Researcher: How does a binder grip a surface made largely of small and polar side chains, with much of its backbone on offer? That is the problem at this site on a DUF4357 domain-containing protein from Nocardiaceae. The starting design is a 77-residue helical minibinder.

Target sequence: MGRKPAEDMQLLLRLGLLKPSQVLRFPQPRKGLTHKAIVESDGTLRFQNTRYHSPTGAANAAAGTSNNGWLAWRLADGRNLDALRAKARKEMKRK

Starting binder: SNEANMTPGQLMFRRFRRRMRKAVKKVIKENPGLSPEELAKKFQKKDMKKFRKEMQGFKMGSQNFYESALDVVKSEQ

Predicted complex (target, then binder):
């Protein structure tokens, strides 16, 4: 079926590409909104005091419509979670 | 969370998630021993059509529905 999002988030934490308590931002410029979520130590995202077990779950809740959370949630440097996941997977293949 | 600070779309998605959670609880109870992924797929197969109007309103395809269901299954365990 698909990848396992919780395992991918945990991999990002294990490799240091994400850190616990890190703030992720999801801008919706046309709506004048920027949503914030907090990375938890177990790889879940906290948005509006609800814990989501995938970035897509959190993004759907934030936008109130279907989203790909791996593309929606960004770090301060502008990279999204999918870019980090791709880096993590390349690092794991070289080992 | 404080509903007074939520957008209408956020409130509608919260209601959708609550309704999904009630249906997911039944699938979990009726299928002991299945993994979260197996439970989410079984829920999707049995119940996705019941959420057709919500899915249309959220522009939600079957993969996003599955991911939402998996999230709810994990939240219930």
């Amino acid at each position: 079926m698909g990848r396992k999002p919780a395992e991918d988030m945990q991999l990002l934490l294990r490799l240091g590409l994400l850190k616990p308590s890190q703030v992720l931002r999801f801008p919706q410029p046309r709506k004048g909104l920027t949503h914030k979520a907090i990375v938890e130590s177990d790889g879940t995202l906290r948005f509006q005091n609800t814990r989501y077990h995938s970035p897509t779950g959190a993004a759907n809740a934030a936008a109130g419509t279907s989203n790909n959370g791996w593309l929606a949630w960004r770090l301060a440097d502008g990279r999204n979670l999918d870019a980090l996941r791709a880096k993590a997977r390349k690092e794991m293949k070289r080992k | 969370s404080n509903e007074a600070n939520m957008t209408p779309g956020q409130l509608m998605f919260r209601r959708f998630r609550r309704r999904m959670r009630k249906a997911v609880k039944k699938v979990i109870k009726e299928n002991p021993g299945l993994s979260p992924e197996e439970l989410a797929k079984k829920f999707q197969k049995k119940d996705m059509k019941k959420f057709r109007k919500e899915m249309q309103g959220f522009k939600m395809g079957s993969q996003n529905f599955y991911e939402s269901a998996l999230d709810v299954v994990k939240s219930e365990q």

Modeller: The site combines helix, strand and loop, so both shape and hydrogen bonding come into play. All structures and outcomes here are computed, and none has experimental confirmation. Each mutant is compared with the template, meaning the best design so far.

Researcher: Is binding lower or higher after changing glutamine 10 to arginine, in the binder's first helix?

Modeller: Much lower, by prediction. Glutamine hydrogen-bonds to the target's Gln48 and Ala62 backbone, and rests against Ala62. Arginine keeps the backbone bond and reaches His35, but gives up Gln48 and the close fit, apparently a poor trade.

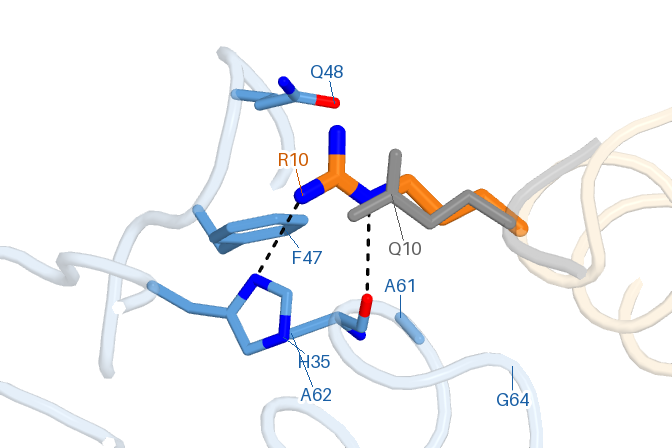
Glutamine 10 to arginine near the target's His35, Gln48 and Ala62, with the old side chain gray, the new one orange and target residues blue. Here and below, any dashes link polar atoms that lie close in one sampled model; the text goes by what most predictions agree on, which may be fewer bonds.

Researcher: Is binding worse or better with glutamine 10 to tryptophan?

Modeller: It is predicted to be far worse. The complex cannot be placed reliably, so the new contacts are unknown. A bulky ring probably cannot reproduce glutamine's fit and hydrogen bonds.

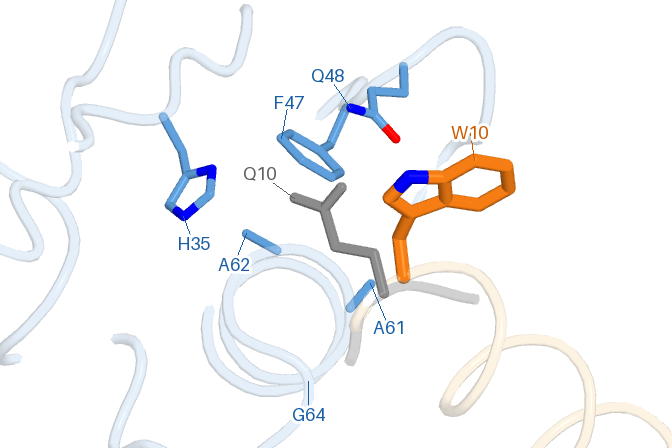
Glutamine 10 to tryptophan near the target's Gln48 and Ala62.

Researcher: If the third helix carried aspartate 71 to tryptophan, would binding get stronger?

Modeller: No, it is expected to weaken greatly. Aspartate lies against the target's Tyr52 and His53 and hydrogen-bonds to the His53 backbone. Tryptophan yields no trustworthy arrangement, perhaps because it is too large to sit so near that backbone.

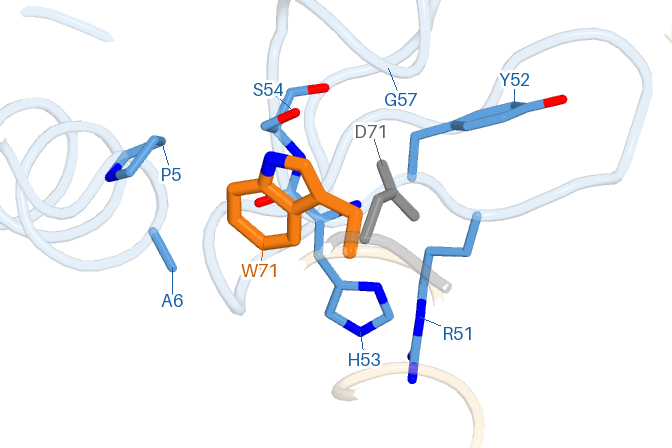
Aspartate 71 to tryptophan, overlaid on the template's pose, near the target's Tyr52 and His53.

Researcher: Does aspartate 71 to serine improve binding?

Modeller: No, it makes predicted binding far worse. Serine still touches and hydrogen-bonds to the target's His53, but loses Tyr52. Being small is evidently not enough, and aspartate's reach or charge may matter.

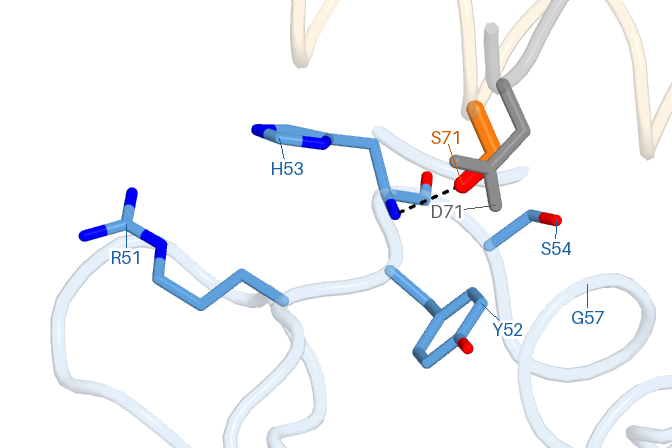
Aspartate 71 to serine near the target's Tyr52 and His53.

Researcher: What happens with glutamate 37 to aspartate, in the second helix?

Modeller: Predicted binding stays put. Glutamate only grazes the target's Lys4, whereas aspartate sits against it and forms a salt bridge. Water may compete well enough to cancel the benefit. The template keeps glutamate.

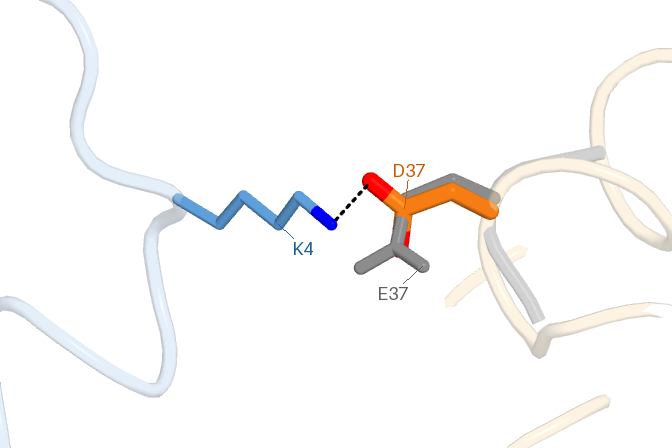
Glutamate 37 to aspartate near the target's Lys4.

Researcher: Is binding lower or higher after phenylalanine 13 to tyrosine, in the first helix?

Modeller: Higher, in the prediction, and this mutant becomes the template. Both rings lie against the target's Asn60 and Ala61. Elsewhere, the binder's Asn64 settles against the target's Ser66, while the binder's Asp71 loses some contact with His53. The hydroxyl shows no hydrogen bond to the target, so the gain may come from a subtle change in seating.

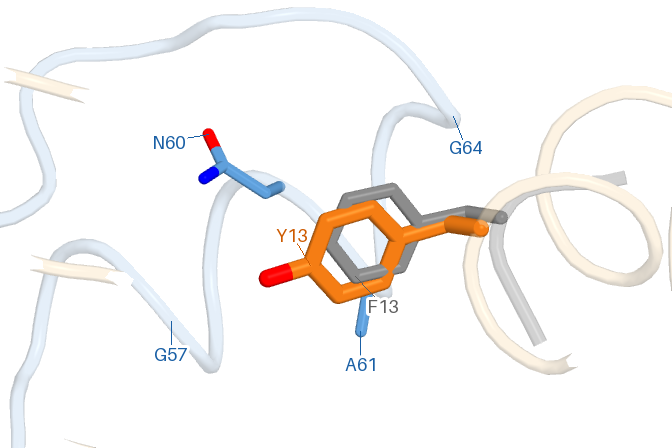
Phenylalanine 13 to tyrosine near the target's Asn60 and Ala61.

Researcher: Is binding worse or better with phenylalanine 58 to leucine, in the second helix?

Modeller: Neither, as modelled. Leucine loses the ring's contact with the target's Gly64 and Thr65, but the binder's backbone still hydrogen-bonds to Thr65 and Ser66. That suggests the main chain does the useful work here. Phenylalanine stays.

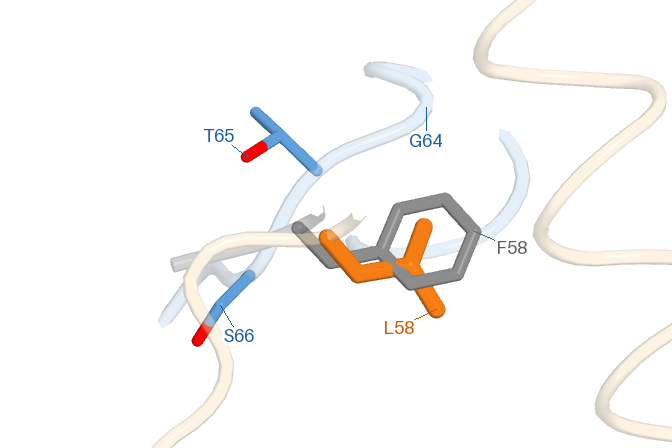
Phenylalanine 58 to leucine near the target's Gly64, Thr65 and Ser66.

Researcher: If the third helix carried glutamate 67 to tyrosine, would binding get stronger?

Modeller: No, the prediction is that it weakens sharply. Glutamate touches the target's Thr56 and hydrogen-bonds to it. Tyrosine touches both Thr56 and Pro5 but makes no such bond. The extra surface seems not to replace a flexible, acidic side chain.

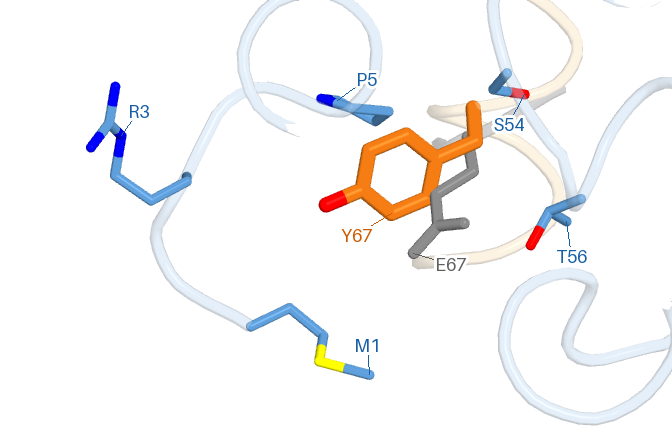
Glutamate 67 to tyrosine near the target's Pro5 and Thr56.

Researcher: Does lysine 74 to glutamine, further along that helix, improve binding?

Modeller: Yes, computed binding improves, and the template now carries Gln74 along with Tyr13. Both side chains rest against the target's His53, and the binder's Leu70 gains contact with the target's Pro5. Removing a positive charge near the target's basic N-terminal stretch may help, though that is an inference.

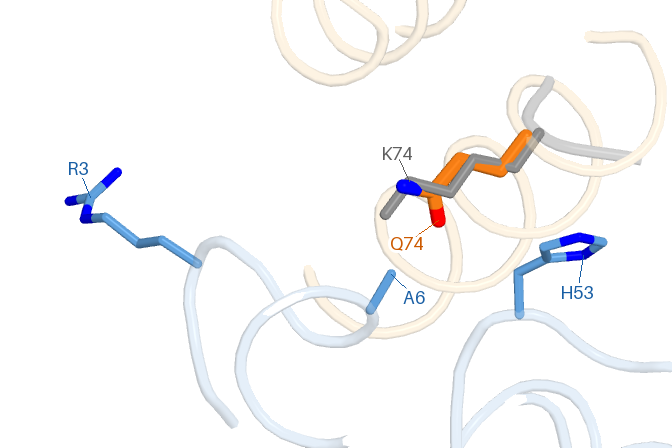
Lysine 74 to glutamine near the target's Arg3, Ala6 and His53.

Researcher: What happens with glycine 9 to phenylalanine, in the first helix?

Modeller: Predicted binding drops steeply. Glycine only brushes the target's Gly64, while phenylalanine presses against it. The added contact does not explain the loss, but a ring may crowd a spot where the chains need to approach closely.

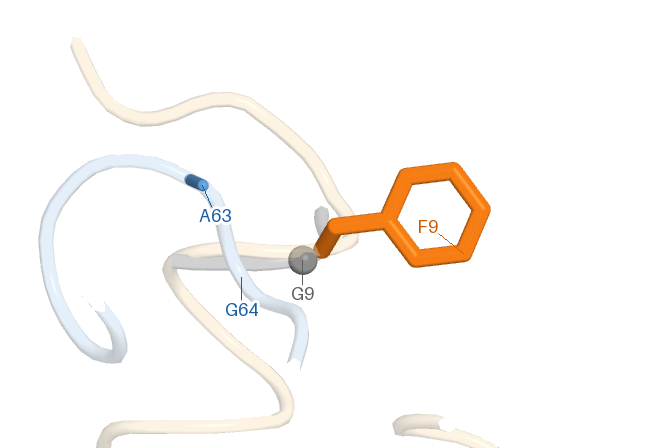
Glycine 9 to phenylalanine near the target's Ala63 and Gly64.

Researcher: Is binding lower or higher after asparagine 64 to aspartate, in the third helix?

Modeller: Lower, by prediction. The binder's asparagine hydrogen-bonds to the target's Asn60, Ser66 and Asn67 backbone, and aspartate keeps only the bond to Ser66. An amide both donates and accepts hydrogen bonds, whereas a carboxylate only accepts, which may explain it. The helix also loses contacts with the target's Thr56, Asn60 and Pro5, and gains around His53 do not compensate.

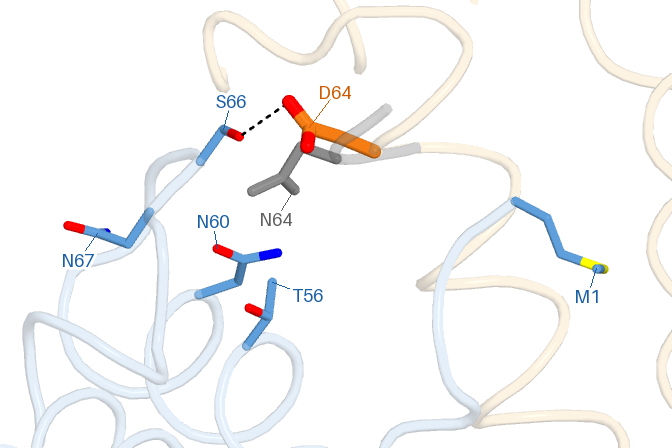
Asparagine 64 to aspartate near the target's Asn60, Ser66 and Asn67.

Researcher: Is binding worse or better with glutamine 74 to tyrosine?

Modeller: Neither, it is predicted to be about the same. Tyrosine keeps contact with the target's His53 and adds Ala6, so there seems to be room for a ring but little reward. Glutamine stays.

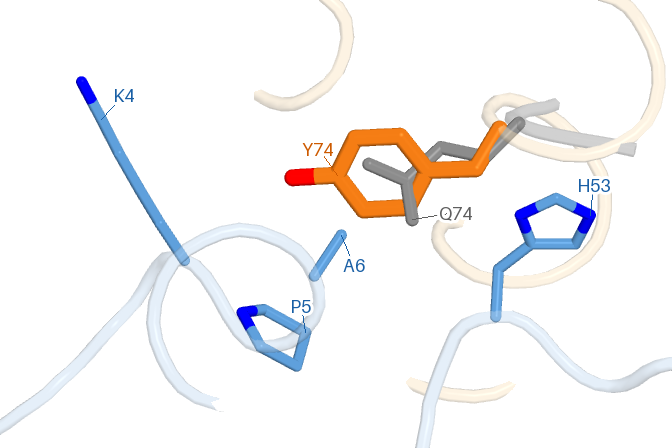
Glutamine 74 to tyrosine near the target's Ala6 and His53.

Researcher: If the binder carried asparagine 64 to methionine, would binding get stronger?

Modeller: No, it is expected to be much weaker. Methionine touches the target's Ser66 and Asn68 but makes none of asparagine's hydrogen bonds. It probably covers polar groups without giving them a partner.

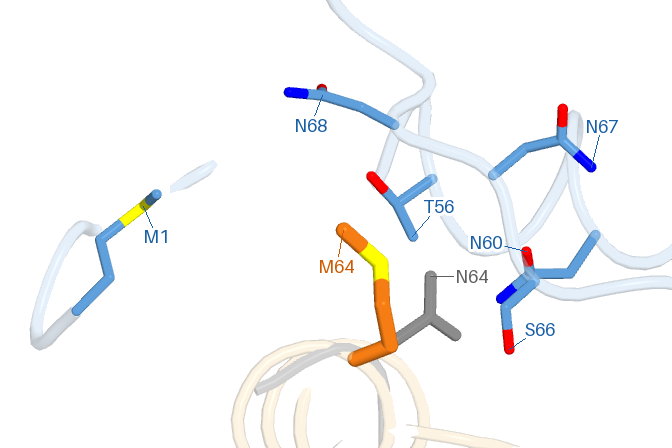
Asparagine 64 to methionine near the target's Asn60, Ser66 and Asn68.

Researcher: Does phenylalanine 58 to methionine improve binding?

Modeller: No, it is roughly neutral in the prediction and is not kept. Contacts with the target's Gly64 and Thr65 go, including the hydrogen bond to Thr65. The backbone pairing with Ser66 survives, as it does with leucine, and may be what counts.

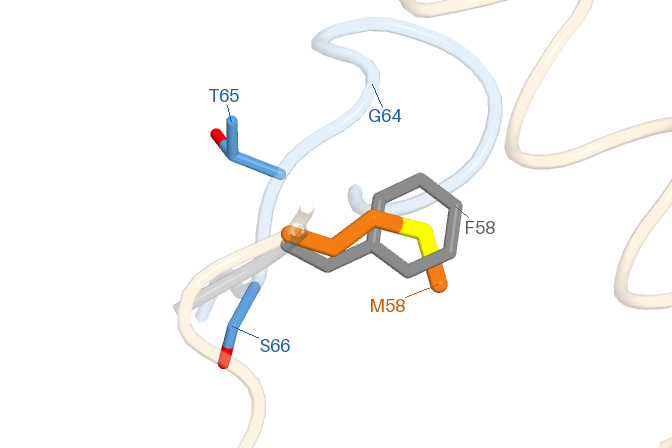
Phenylalanine 58 to methionine near the target's Gly64, Thr65 and Ser66.

Researcher: What happens with glutamate 67 to proline?

Modeller: Predicted binding falls a long way. Glutamate rests against the target's Thr56, but with proline the complex has no dependable placement. Proline lacks a backbone NH and may distort the third helix, which carries much of the interface.

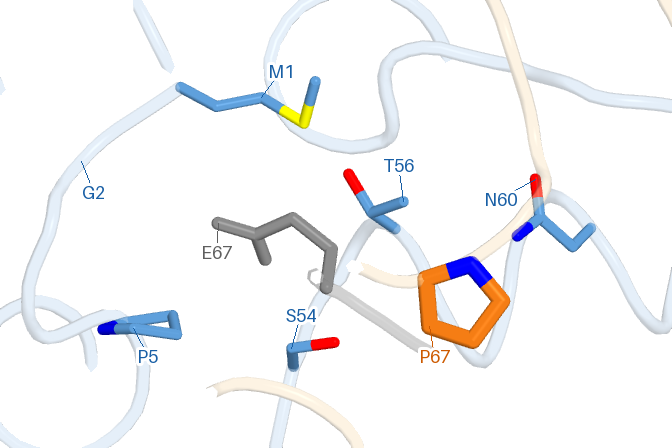
Glutamate 67 to proline, overlaid on the template's pose, near the target's Pro5 and Thr56.

Researcher: Is binding lower or higher after glutamine 74 to threonine?

Modeller: Essentially the same, as computed, so glutamine stays. Threonine still meets the target's His53, and the binder's Ser75 joins it there. Neutral side chains of quite different shapes fare alike here, which fits the idea that lysine's charge is the drawback.

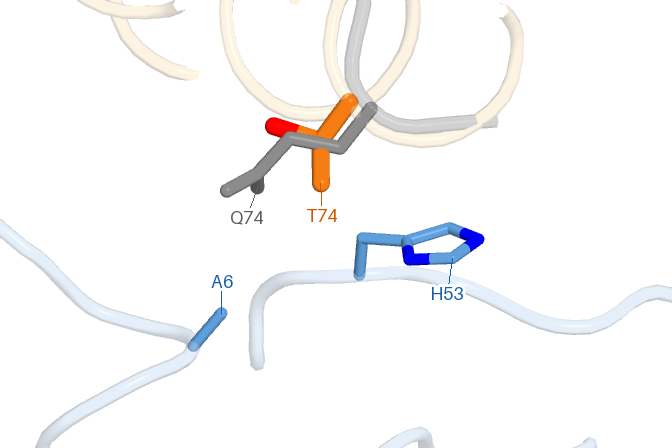
Glutamine 74 to threonine near the target's Ala6 and His53.

Researcher: Is binding worse or better with asparagine 64 to phenylalanine?

Modeller: Far worse, in the prediction. The ring lies against the target's Asn60, Thr65 and Ser66, but asparagine's hydrogen bonds vanish. The binder's Phe58 also loses its hold on Thr65 and Ser66, so the bulk seems to disrupt a neighboring contact too.

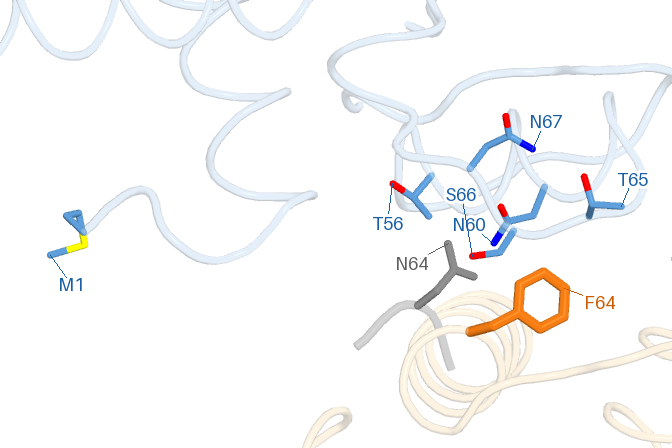
Asparagine 64 to phenylalanine near the target's Asn60, Thr65 and Ser66.

Researcher: If the first helix carried arginine 17 to alanine, would binding get stronger?

Modeller: No, it is expected to weaken. Arginine lies against the target's Tyr52, a favorable kind of pairing between a long cationic side chain and an aromatic ring. Alanine makes no lasting contact, and new contacts from the binder's Asp71 to His53 and Ser54 apparently cannot make up for it.

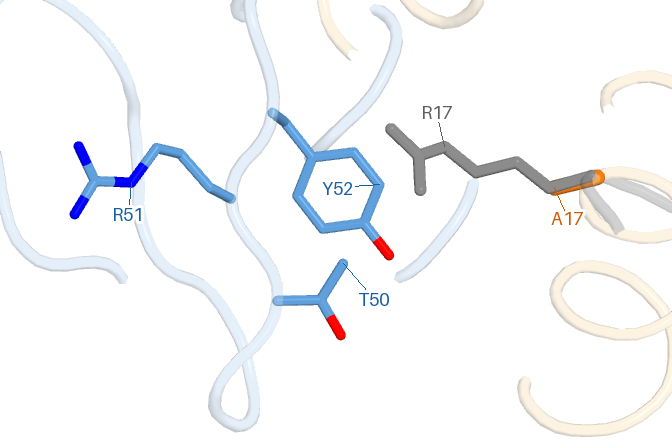
Arginine 17 to alanine near the target's Thr50 and Tyr52.

Researcher: Does methionine 6 to arginine, in the loop before the first helix, improve binding?

Modeller: No, predicted binding hardly changes, and methionine stays. Both touch the target's Gln48, and arginine adds hydrogen bonds to its side chain and backbone. The cost of ordering a flexible side chain may offset them.

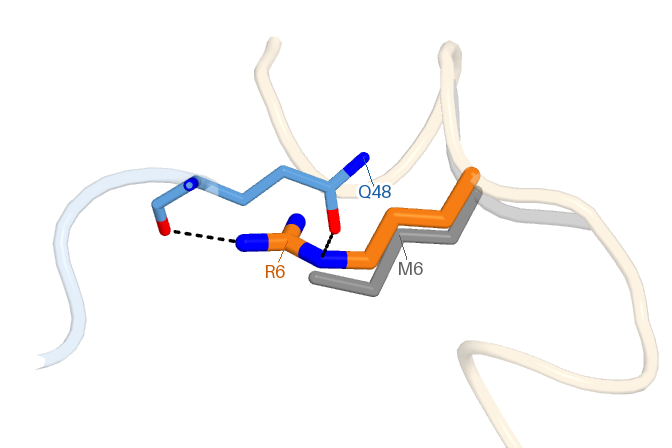
Methionine 6 to arginine near the target's Gln48.

Researcher: Which design is best overall?

Modeller: The one carrying two substitutions, phenylalanine 13 to tyrosine and lysine 74 to glutamine. Its predicted binding is far better than the starting design's, and its interface is modelled with confidence.

Final binder: SNEANMTPGQLMYRRFRRRMRKAVKKVIKENPGLSPEELAKKFQKKDMKKFRKEMQGFKMGSQNFYESALDVVQSEQ

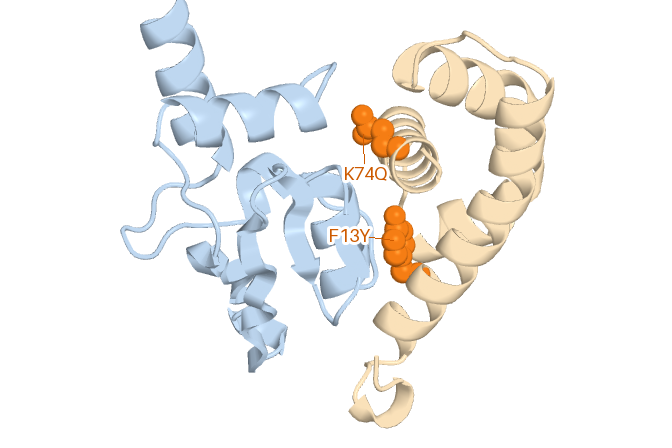
The final complex, with the target pale blue, the binder pale orange and the substituted side chains, Tyr13 and Gln74, as orange spheres.

Researcher: What does this target want from a binder?

Modeller: The predictions favor well-matched polar side chains at the binder's key positions: Gln10 for the target's Gln48 and Ala62, Asn64 for its Asn60, Ser66 and Asn67, Glu67 against its Thr56, and Asp71 beside its Tyr52 and His53. They also favor tyrosine at binder position 13, over the target's Asn60 and Ala61, and the long Arg17 against its Tyr52.

Binder position 74 does best uncharged, among the residues tried. Position 58 accepts several hydrophobic side chains, all preserving the backbone pairing with the target's Ser66, while extra polar contacts from positions 6 and 37 bring no clear gain.

The predictions argue against large rings at binder positions 9, 10, 64, 67 and 71, against proline at 67, and against shortening 17 or 71. They also disfavor arginine at 10, and an acid or methionine in place of the amide at 64. At this site, keeping the existing hydrogen bonds and close fit appears to matter more than adding contact surface.